# Binding a MarR family regulator: charges, bare backbone and nonpolar patches

How can one small protein complement a surface that mixes acidic and basic side chains, nonpolar patches and a glycine-rich stretch of backbone? That was the problem posed by this site on a MarR family winged helix-turn-helix transcriptional regulator from Actinomycetes. All structures and binding effects described here were predicted by computation, and none was measured.

Target: MASLRTIFDDLVRLETLMWNGIDARMKQECDLPLGFFKALLVIDSTPSCRVQDLASALAVTVGGASQGVDRMARAGLCVRQANPTDRRSSLVRLTPEGRRRLKCADETFDRGLSDLFGPLAAADLQVLGPALAALRGVVEPPRAQEAPEAPGHRFTGRVAPEISEKR

Starting binder, 86 residues in four helices: SIDPEFLFRIYRNIFGMDFDDEAKEEAAKAAKKFKNLSEDELLERFDKSLDKFQEYKAKGEALKISEEDEDIFLAFFYEFYQKYLA

Folding the sequences together gives this model.
Amino acid sequence: MASLRTIFDDLVRLETLMWNGIDARMKQECDLPLGFFKALLVIDSTPSCRVQDLASALAVTVGGASQGVDRMARAGLCVRQANPTDRRSSLVRLTPEGRRRLKCADETFDRGLSDLFGPLAAADLQVLGPALAALRGVVEPPRAQEAPEAPGHRFTGRVAPEISEKR
Amino acid sequence: SIDPEFLFRIYRNIFGMDFDDEAKEEAAKAAKKFKNLSEDELLERFDKSLDKFQEYKAKGEALKISEEDEDIFLAFFYEFYQKYLA
Repeated sequence: MASLRTIFDDLVRLETLMWNGIDARMKQECDLPLGFFKALLVIDSTPSCRVQDLASALAVTVGGASQGVDRMARAGLCVRQANPTDRRSSLVRLTPEGRRRLKCADETFDRGLSDLFGPLAAADLQVLGPALAALRGVVEPPRAQEAPEAPGHRFTGRVAPEISEKR
Repeated sequence: SIDPEFLFRIYRNIFGMDFDDEAKEEAAKAAKKFKNLSEDELLERFDKSLDKFQEYKAKGEALKISEEDEDIFLAFFYEFYQKYLA
């Protein structure tokens, strides 16, 4: 019988293993880090996407989103455009290469999920999905505004207890 | 000891991108702003800024984190990387 401590440790470890596994597949098959894939998804699904919209959707800093856009732009995946209604606010959109890379990554992501979850019995998946949804409903606070769920992780506790308390 | 993969995951959750060579260059610039802080002082500043960022994220207000807080994050990741992983 798994303890609550074991369940917690497994969730944390599984998140890392699943992210790294999908990220490695993305890099190998599409030459695209998983983080870029998630950012391109937001840009593609957000009309007139501003850098702050990207930051908000991914739940990251504006500086991080801006740096990511610059990197993706240098890779030819997106472009910054002047905002005709606000000169100091830039818009971001995908290039044709960005859309092609996003399509490859989307297909690779689905295959990665299929390979990851495929060994589980259907009965186990039927239990796992609702259990995770229930836990999320308990620990996730109501949002002050409705925004797209970021593809990244949500922090629900201290990020650095190992950094600040371990010696 | 600190697991390097855990630390890289934290960086990604703050900034949205991997801590690669370009990220290290940006972090180096930020670290210069805080060269006079001791390791303990920088860690304390990092913990405070991170708690604030987590609180903002829980409220859907991640955009409220300041440039100074971002620079503290970058400085911490650079100094930690240089000391323990480089």

Each mutant was built on the running best and compared with it. Replacements were always in the binder and came in groups, so their individual roles could only be inferred.

## Mutant 1

Changing arginine 9 to alanine, isoleucine 10 to leucine, arginine 12 to glutamine and phenylalanine 53 to tyrosine gave a predicted loss. In helix 1, Arg9 had formed a salt bridge with target Glu15 and a hydrogen bond with target Thr16. Alanine could do neither, which probably outweighed Leu10 reaching target Phe155 and Tyr53 hydrogen-bonding to the backbone of target Ala59.

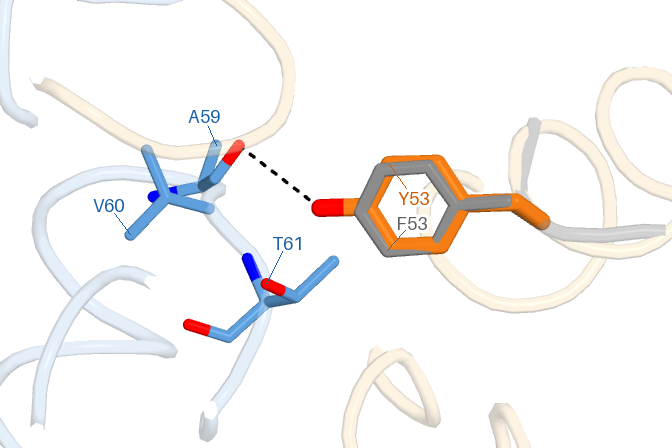
Phenylalanine 53 to tyrosine beside target Ala59, Val60 and Thr61, with the old side chain gray, the new one orange and target residues blue. These views use one predicted model apiece and draw its polar contacts as dashes; the description keeps to bonds found in a majority of the models.

## Mutant 2

Arginine 12 to lysine, glycine 16 to tyrosine, leucine 43 to glutamate and isoleucine 65 to valine were predicted to be very harmful. No reliable binding mode emerged. Arg12 had rested on target Trp19, while Gly16 had grazed target Gly35 and Val60 from a loop that perhaps could not accommodate a ring.

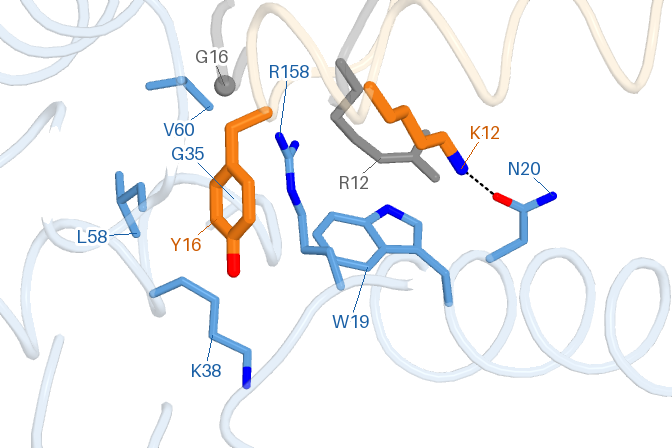
Glycine 16 to tyrosine and arginine 12 to lysine, with target residues including Trp19, Gly35 and Val60.

## Mutant 3

With aspartate 20 to threonine, alanine 23 to threonine, leucine 43 to alanine and leucine 63 to proline, the design was far inferior by the score. Its placement became uncertain. Neutral threonine could not reproduce the salt bridge from Asp20 to target Arg71, and proline may have strained its loop.

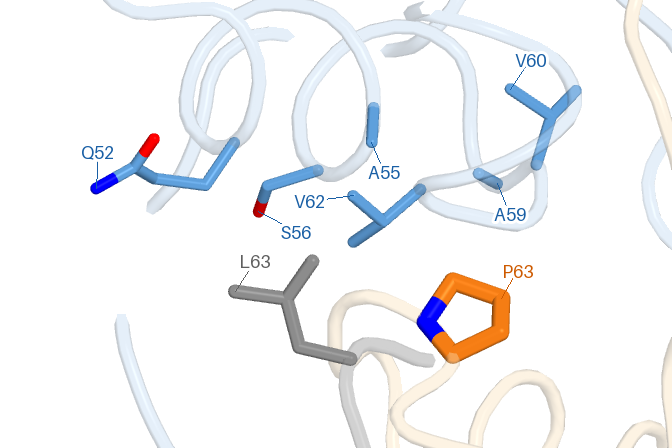
Leucine 63 to proline, overlaid on the earlier pose near target Gln52, Ala55, Ser56 and Val62.

## Mutant 4

Phenylalanine 6 to lysine, tyrosine 11 to serine, isoleucine 14 to phenylalanine and alanine 58 to tryptophan brought a large predicted loss. The complex was no longer well defined. The backbone of Ile14 had hydrogen-bonded to that of target Thr61, a pairing that a bulkier side chain might have displaced.

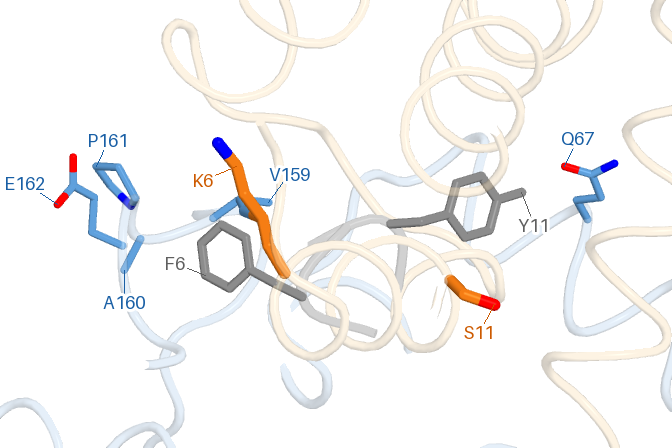
Phenylalanine 6 to lysine and tyrosine 11 to serine, with target Gln67 and Val159 through Glu162.

## Mutant 5

This mutant combined asparagine 13 to leucine, isoleucine 14 to leucine, phenylalanine 15 to glutamine and isoleucine 65 to arginine, and came out far behind in the prediction. It found no convincing position. Phe15 had lain against target Gly64 and Ile65 against target Thr61, so polar replacements plausibly spoiled that close packing.

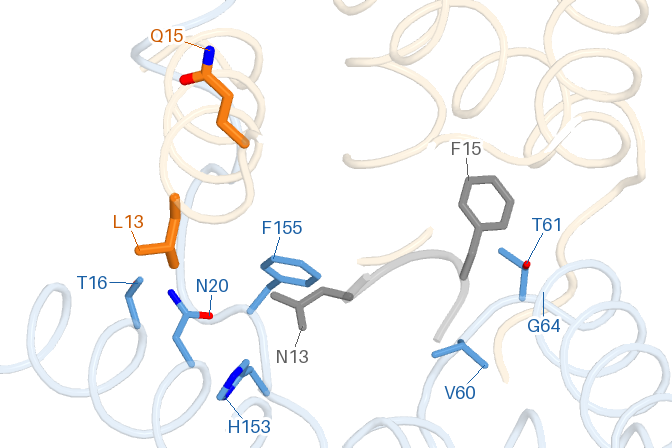
Asparagine 13 to leucine and phenylalanine 15 to glutamine, overlaid on the earlier pose with target Val60, Thr61, Gly64 and Phe155.

## Mutant 6

Methionine 17 to asparagine, lysine 57 to leucine, alanine 62 to proline and leucine 63 to aspartate together gave a predicted gain. Met17 had leaned on target Arg71, whereas Asn17 hydrogen-bonded to the backbone of target Gly64, which glycine leaves accessible to a small amide.

In helix 3, Leu57 gave up lysine's hydrogen bond to the backbone of target Ala59 but packed across target Ala59, Val60 and Thr61. Pro62 fitted against target Ala55, Ser56 and Val62, while Asp63 made little contact. The binder also shifted, so no single replacement could take the credit. All four were carried forward in the new running best.

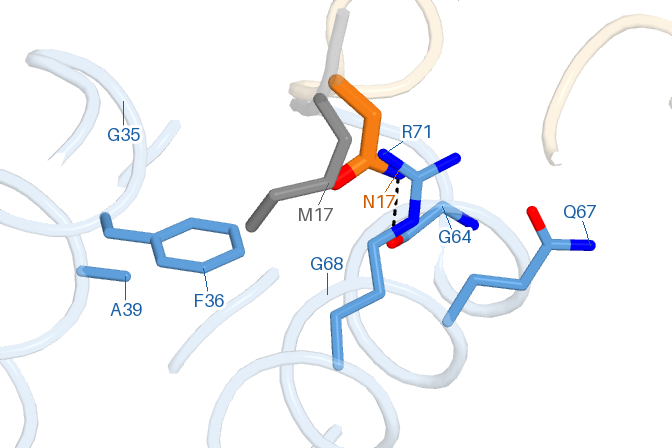
Methionine 17 to asparagine near target Gly64, Gln67, Gly68 and Arg71.

## Mutant 7

A large predicted loss followed aspartate 20 to isoleucine, alanine 58 to glycine, glutamate 67 to glycine and phenylalanine 80 to alanine. Docking became unreliable. The charge facing target Arg71 was removed again, and glycines may have loosened helices 3 and 4.

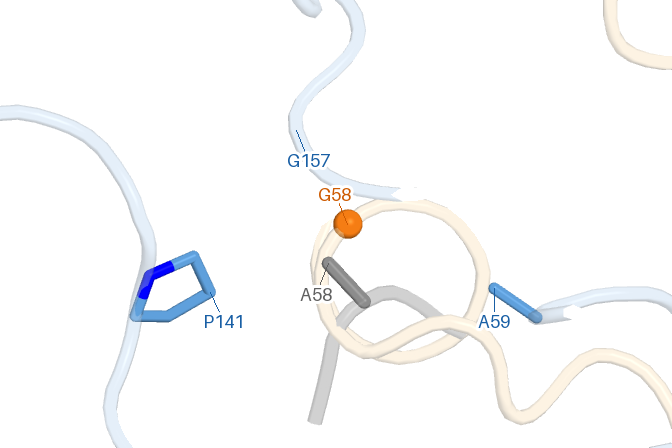
Alanine 58 to glycine, overlaid on the earlier pose with target Ala59, Pro141 and Gly157.

## Mutant 8

Aspartate 18 to glycine, glutamate 26 to phenylalanine, lysine 32 to glutamate and aspartate 47 to asparagine left the design inferior by the score. Phe26 gained packing on target Gln67, and Asn47 on target Arg158. However, the salt bridge from Asp18 to target Lys27 vanished, and the shifted binder lost the hydrogen bond from Arg9 to target Thr16. That bridge may have been worth the nearby repulsion from target Asp23.

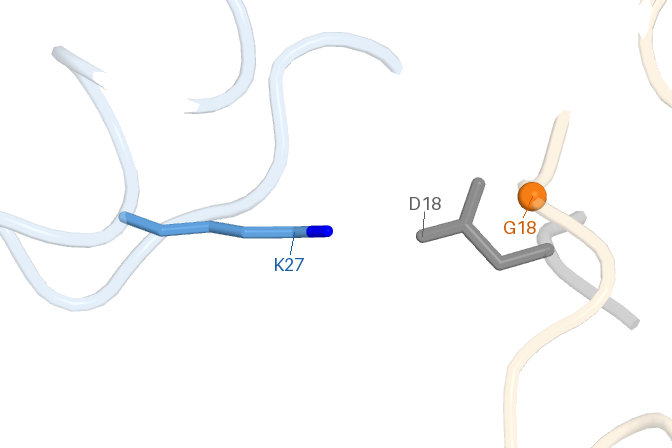
Aspartate 18 to glycine beside target Lys27.

## Mutant 9

Arginine 9 to glutamate, arginine 12 to aspartate, glutamate 70 to valine and phenylalanine 80 to threonine were predicted to be severely harmful. No credible complex remained. Both arginines had paired with target Glu15, which acids would be expected to repel. Valine also lacked the carboxylate with which Glu70 had hydrogen-bonded to target Thr61 and the backbone of target Gly63.

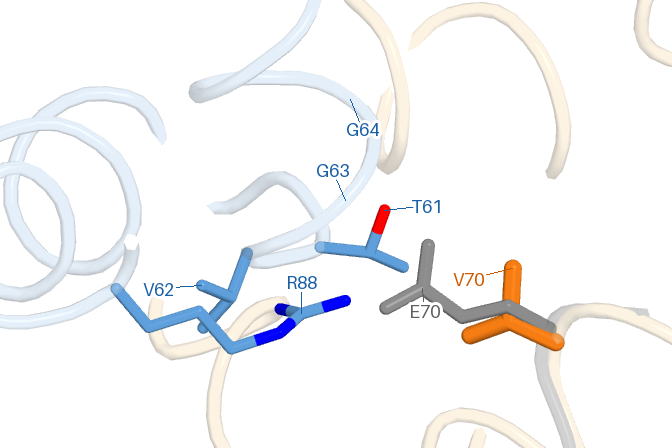
Glutamate 70 to valine, overlaid on the earlier pose with target Thr61 through Gly64 and Arg88.

## Mutant 10

Phenylalanine 6 to histidine, asparagine 13 to methionine, glutamate 22 to tryptophan and phenylalanine 77 to aspartate put the design far behind in the prediction. Its orientation was unresolved. In helix 2, Glu22 had bridged target Arg71 and Arg74, whose charges tryptophan could not balance. Phe77 had made no lasting target contact but may have supported the fold.

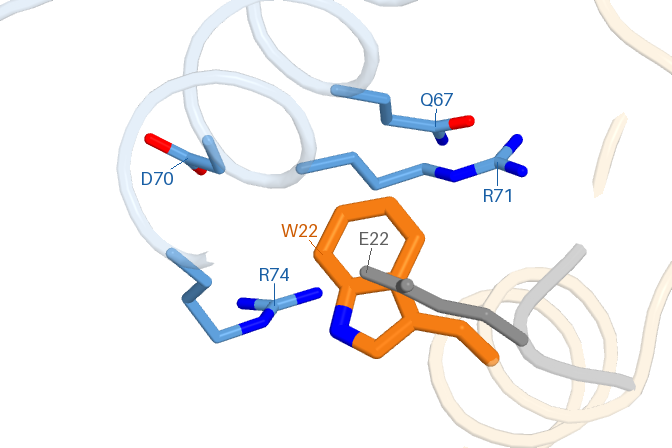
Glutamate 22 to tryptophan with target Gln67, Asp70, Arg71 and Arg74.

## Mutant 11

After phenylalanine 15 to tyrosine, glutamate 22 to arginine, glutamine 54 to asparagine and alanine 58 to serine, the mutant was greatly inferior by the score. The interface could not be modelled with confidence. Arg22 would have faced the target's arginines, and a hydroxyl may have crowded the spot where Phe15 met target Thr61 and Gly64.

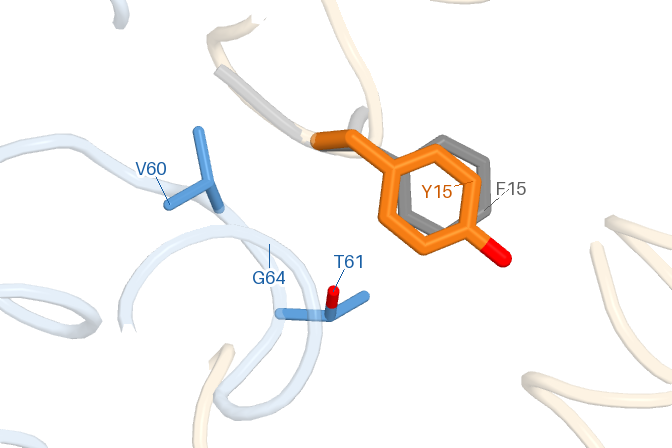
Phenylalanine 15 to tyrosine near target Val60, Thr61 and Gly64.

## Mutant 12

Asparagine 13 to serine, glutamate 61 to histidine, glutamate 70 to lysine and phenylalanine 80 to leucine produced a steep predicted loss. No dependable arrangement appeared. Binder Glu70 had sat at the start of a target helix, near target Gly63, where free backbone NH groups generally suit an acceptor better than a donor such as lysine.

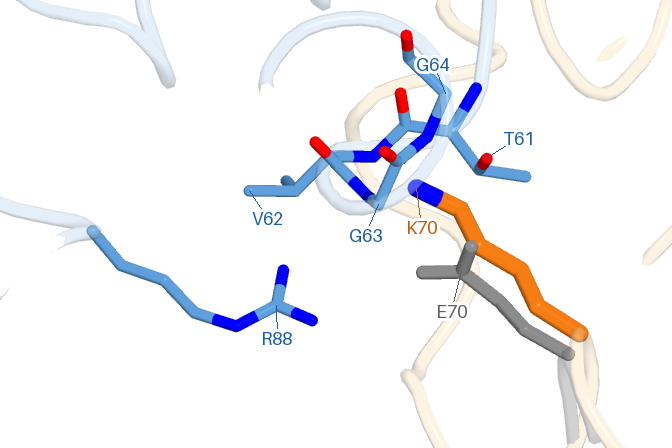
Glutamate 70 to lysine, overlaid on the earlier pose with target Thr61 through Gly64 and Arg88.

## Mutant 13

The combination of aspartate 20 to tryptophan, glutamate 26 to tyrosine, aspartate 47 to serine and glutamine 54 to leucine came out far behind in the prediction. It lacked a trustworthy fit. Of the old residues, only Asp20 had held a firm target contact, again suggesting that target Arg71 needed this acid.

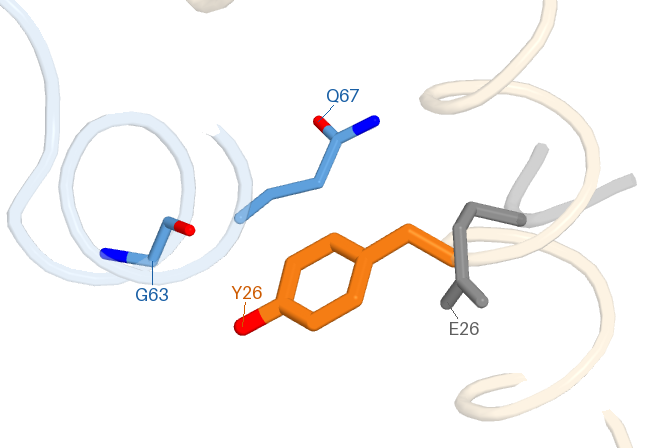
Glutamate 26 to tyrosine beside target Gly63 and Gln67.

## Mutant 14

Aspartate 18 to glycine, glutamine 54 to asparagine, aspartate 69 to serine and glutamate 70 to aspartate were predicted to be strongly harmful. Asp70 kept the hydrogen bond to target Thr61 but lost the one to target Gly63, perhaps for lack of reach. The bridge to target Lys27 disappeared, and as the binder moved, Asn17 released target Gly64.

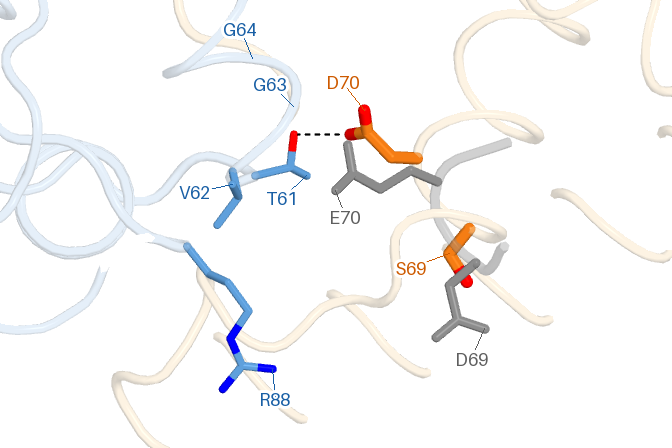
Glutamate 70 to aspartate and aspartate 69 to serine, with target Thr61 through Gly64 and Arg88.

## Mutant 15

Asparagine 13 to tyrosine, glutamate 26 to leucine, glutamate 70 to leucine and phenylalanine 80 to leucine made the design far inferior by the score. The binding mode was doubtful. Leucine could not supply the hydrogen bonds of Glu70, although, as in mutants 9 and 12, a change at Phe80 confounded that explanation.

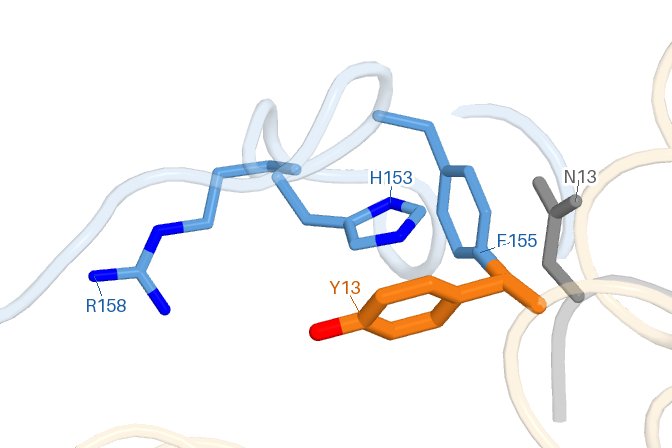
Asparagine 13 to tyrosine near target His153, Phe155 and Arg158.

## Mutant 16

Glutamate 22 to lysine, aspartate 47 to glutamate, glutamine 54 to asparagine and phenylalanine 77 to threonine resulted in a heavy predicted loss. The salt bridges to target Arg71 and Arg74 gave way to a positive charge beside the latter. New packing of Asn54 on target Ala160 apparently could not compensate.

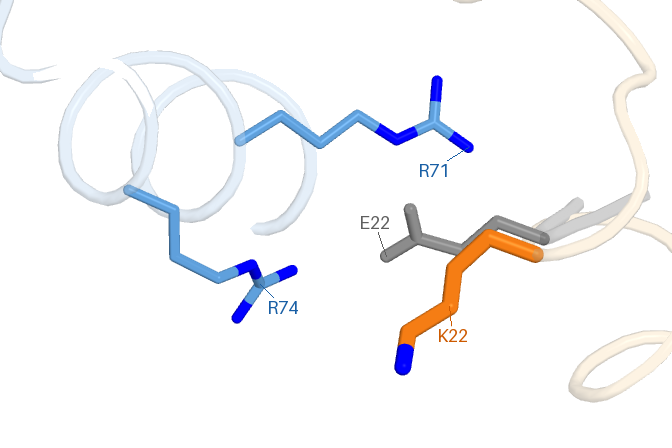
Glutamate 22 to lysine with target Arg71 and Arg74.

## Mutant 17

Isoleucine 10 to leucine, glutamate 26 to isoleucine, aspartate 47 to asparagine and isoleucine 65 to leucine came out ahead in the prediction. Ile26 packed on target Gln67, which glutamate had only brushed. Leu10, Asn47 and Leu65 lightly touched target Val159, Arg158 and Thr61, respectively. A shift brought Phe53 onto target Val60 and Phe73 onto target Thr61, though Leu57 withdrew from both.

Leu10 and Asn47 had also appeared in losing mutants, as had packing from position 26. The gain may therefore have come from adjusting the fit while sparing the charged contacts. This mutant became the running best.

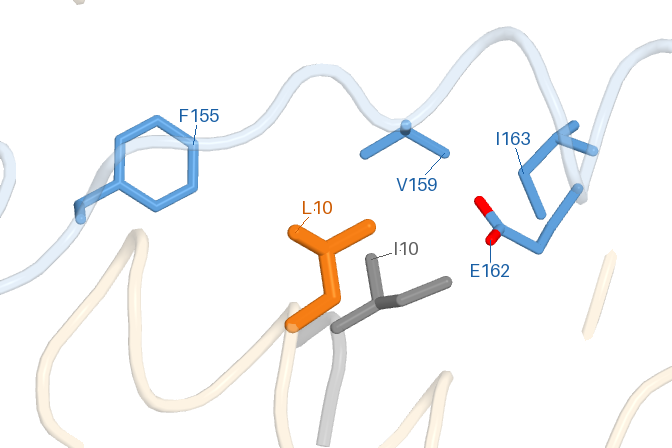
Isoleucine 10 to leucine near target Phe155, Val159, Glu162 and Ile163.

## The overall best

Mutant 17, which inherited the replacements of mutant 6, was the overall best. It was far superior to the start by the score, and its interface was predicted with confidence.

Final binder: SIDPEFLFRLYRNIFGNDFDDEAKEIAAKAAKKFKNLSEDELLERFNKSLDKFQEYLAKGEPDKLSEEDEDIFLAFFYEFYQKYLA

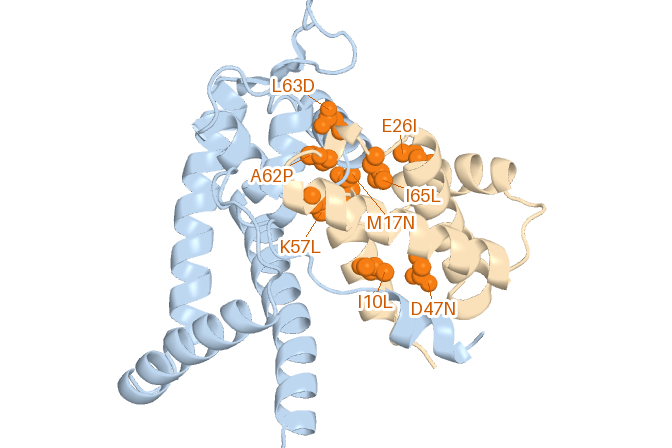
The final complex, with the target pale blue, the binder pale orange and side chains that differ from the start as orange spheres.

## What the target wanted

The predictions favored complementary charges: binder Arg9 and Arg12 for target Glu15, Asp18 for target Lys27, Asp20 and Glu22 for target Arg71, and Glu22 also for target Arg74. Around target Thr61, Gly63 and Gly64, they favored hydrogen bonds from the binder's Ile14 backbone, a full-length glutamate at 70 and a small amide at 17.

Nonpolar packing completed the modelled interface, with binder Phe15, Phe53 and Phe73 around target Thr61, Leu57 and Pro62 along target Ala55, Ser56 and Ala59, and Ile26 on target Gln67. Although no replacement was tested alone, the predictions argued against removing or reversing the paired charges, shortening Glu70, or replacing binder Phe15, Phe77 or Phe80.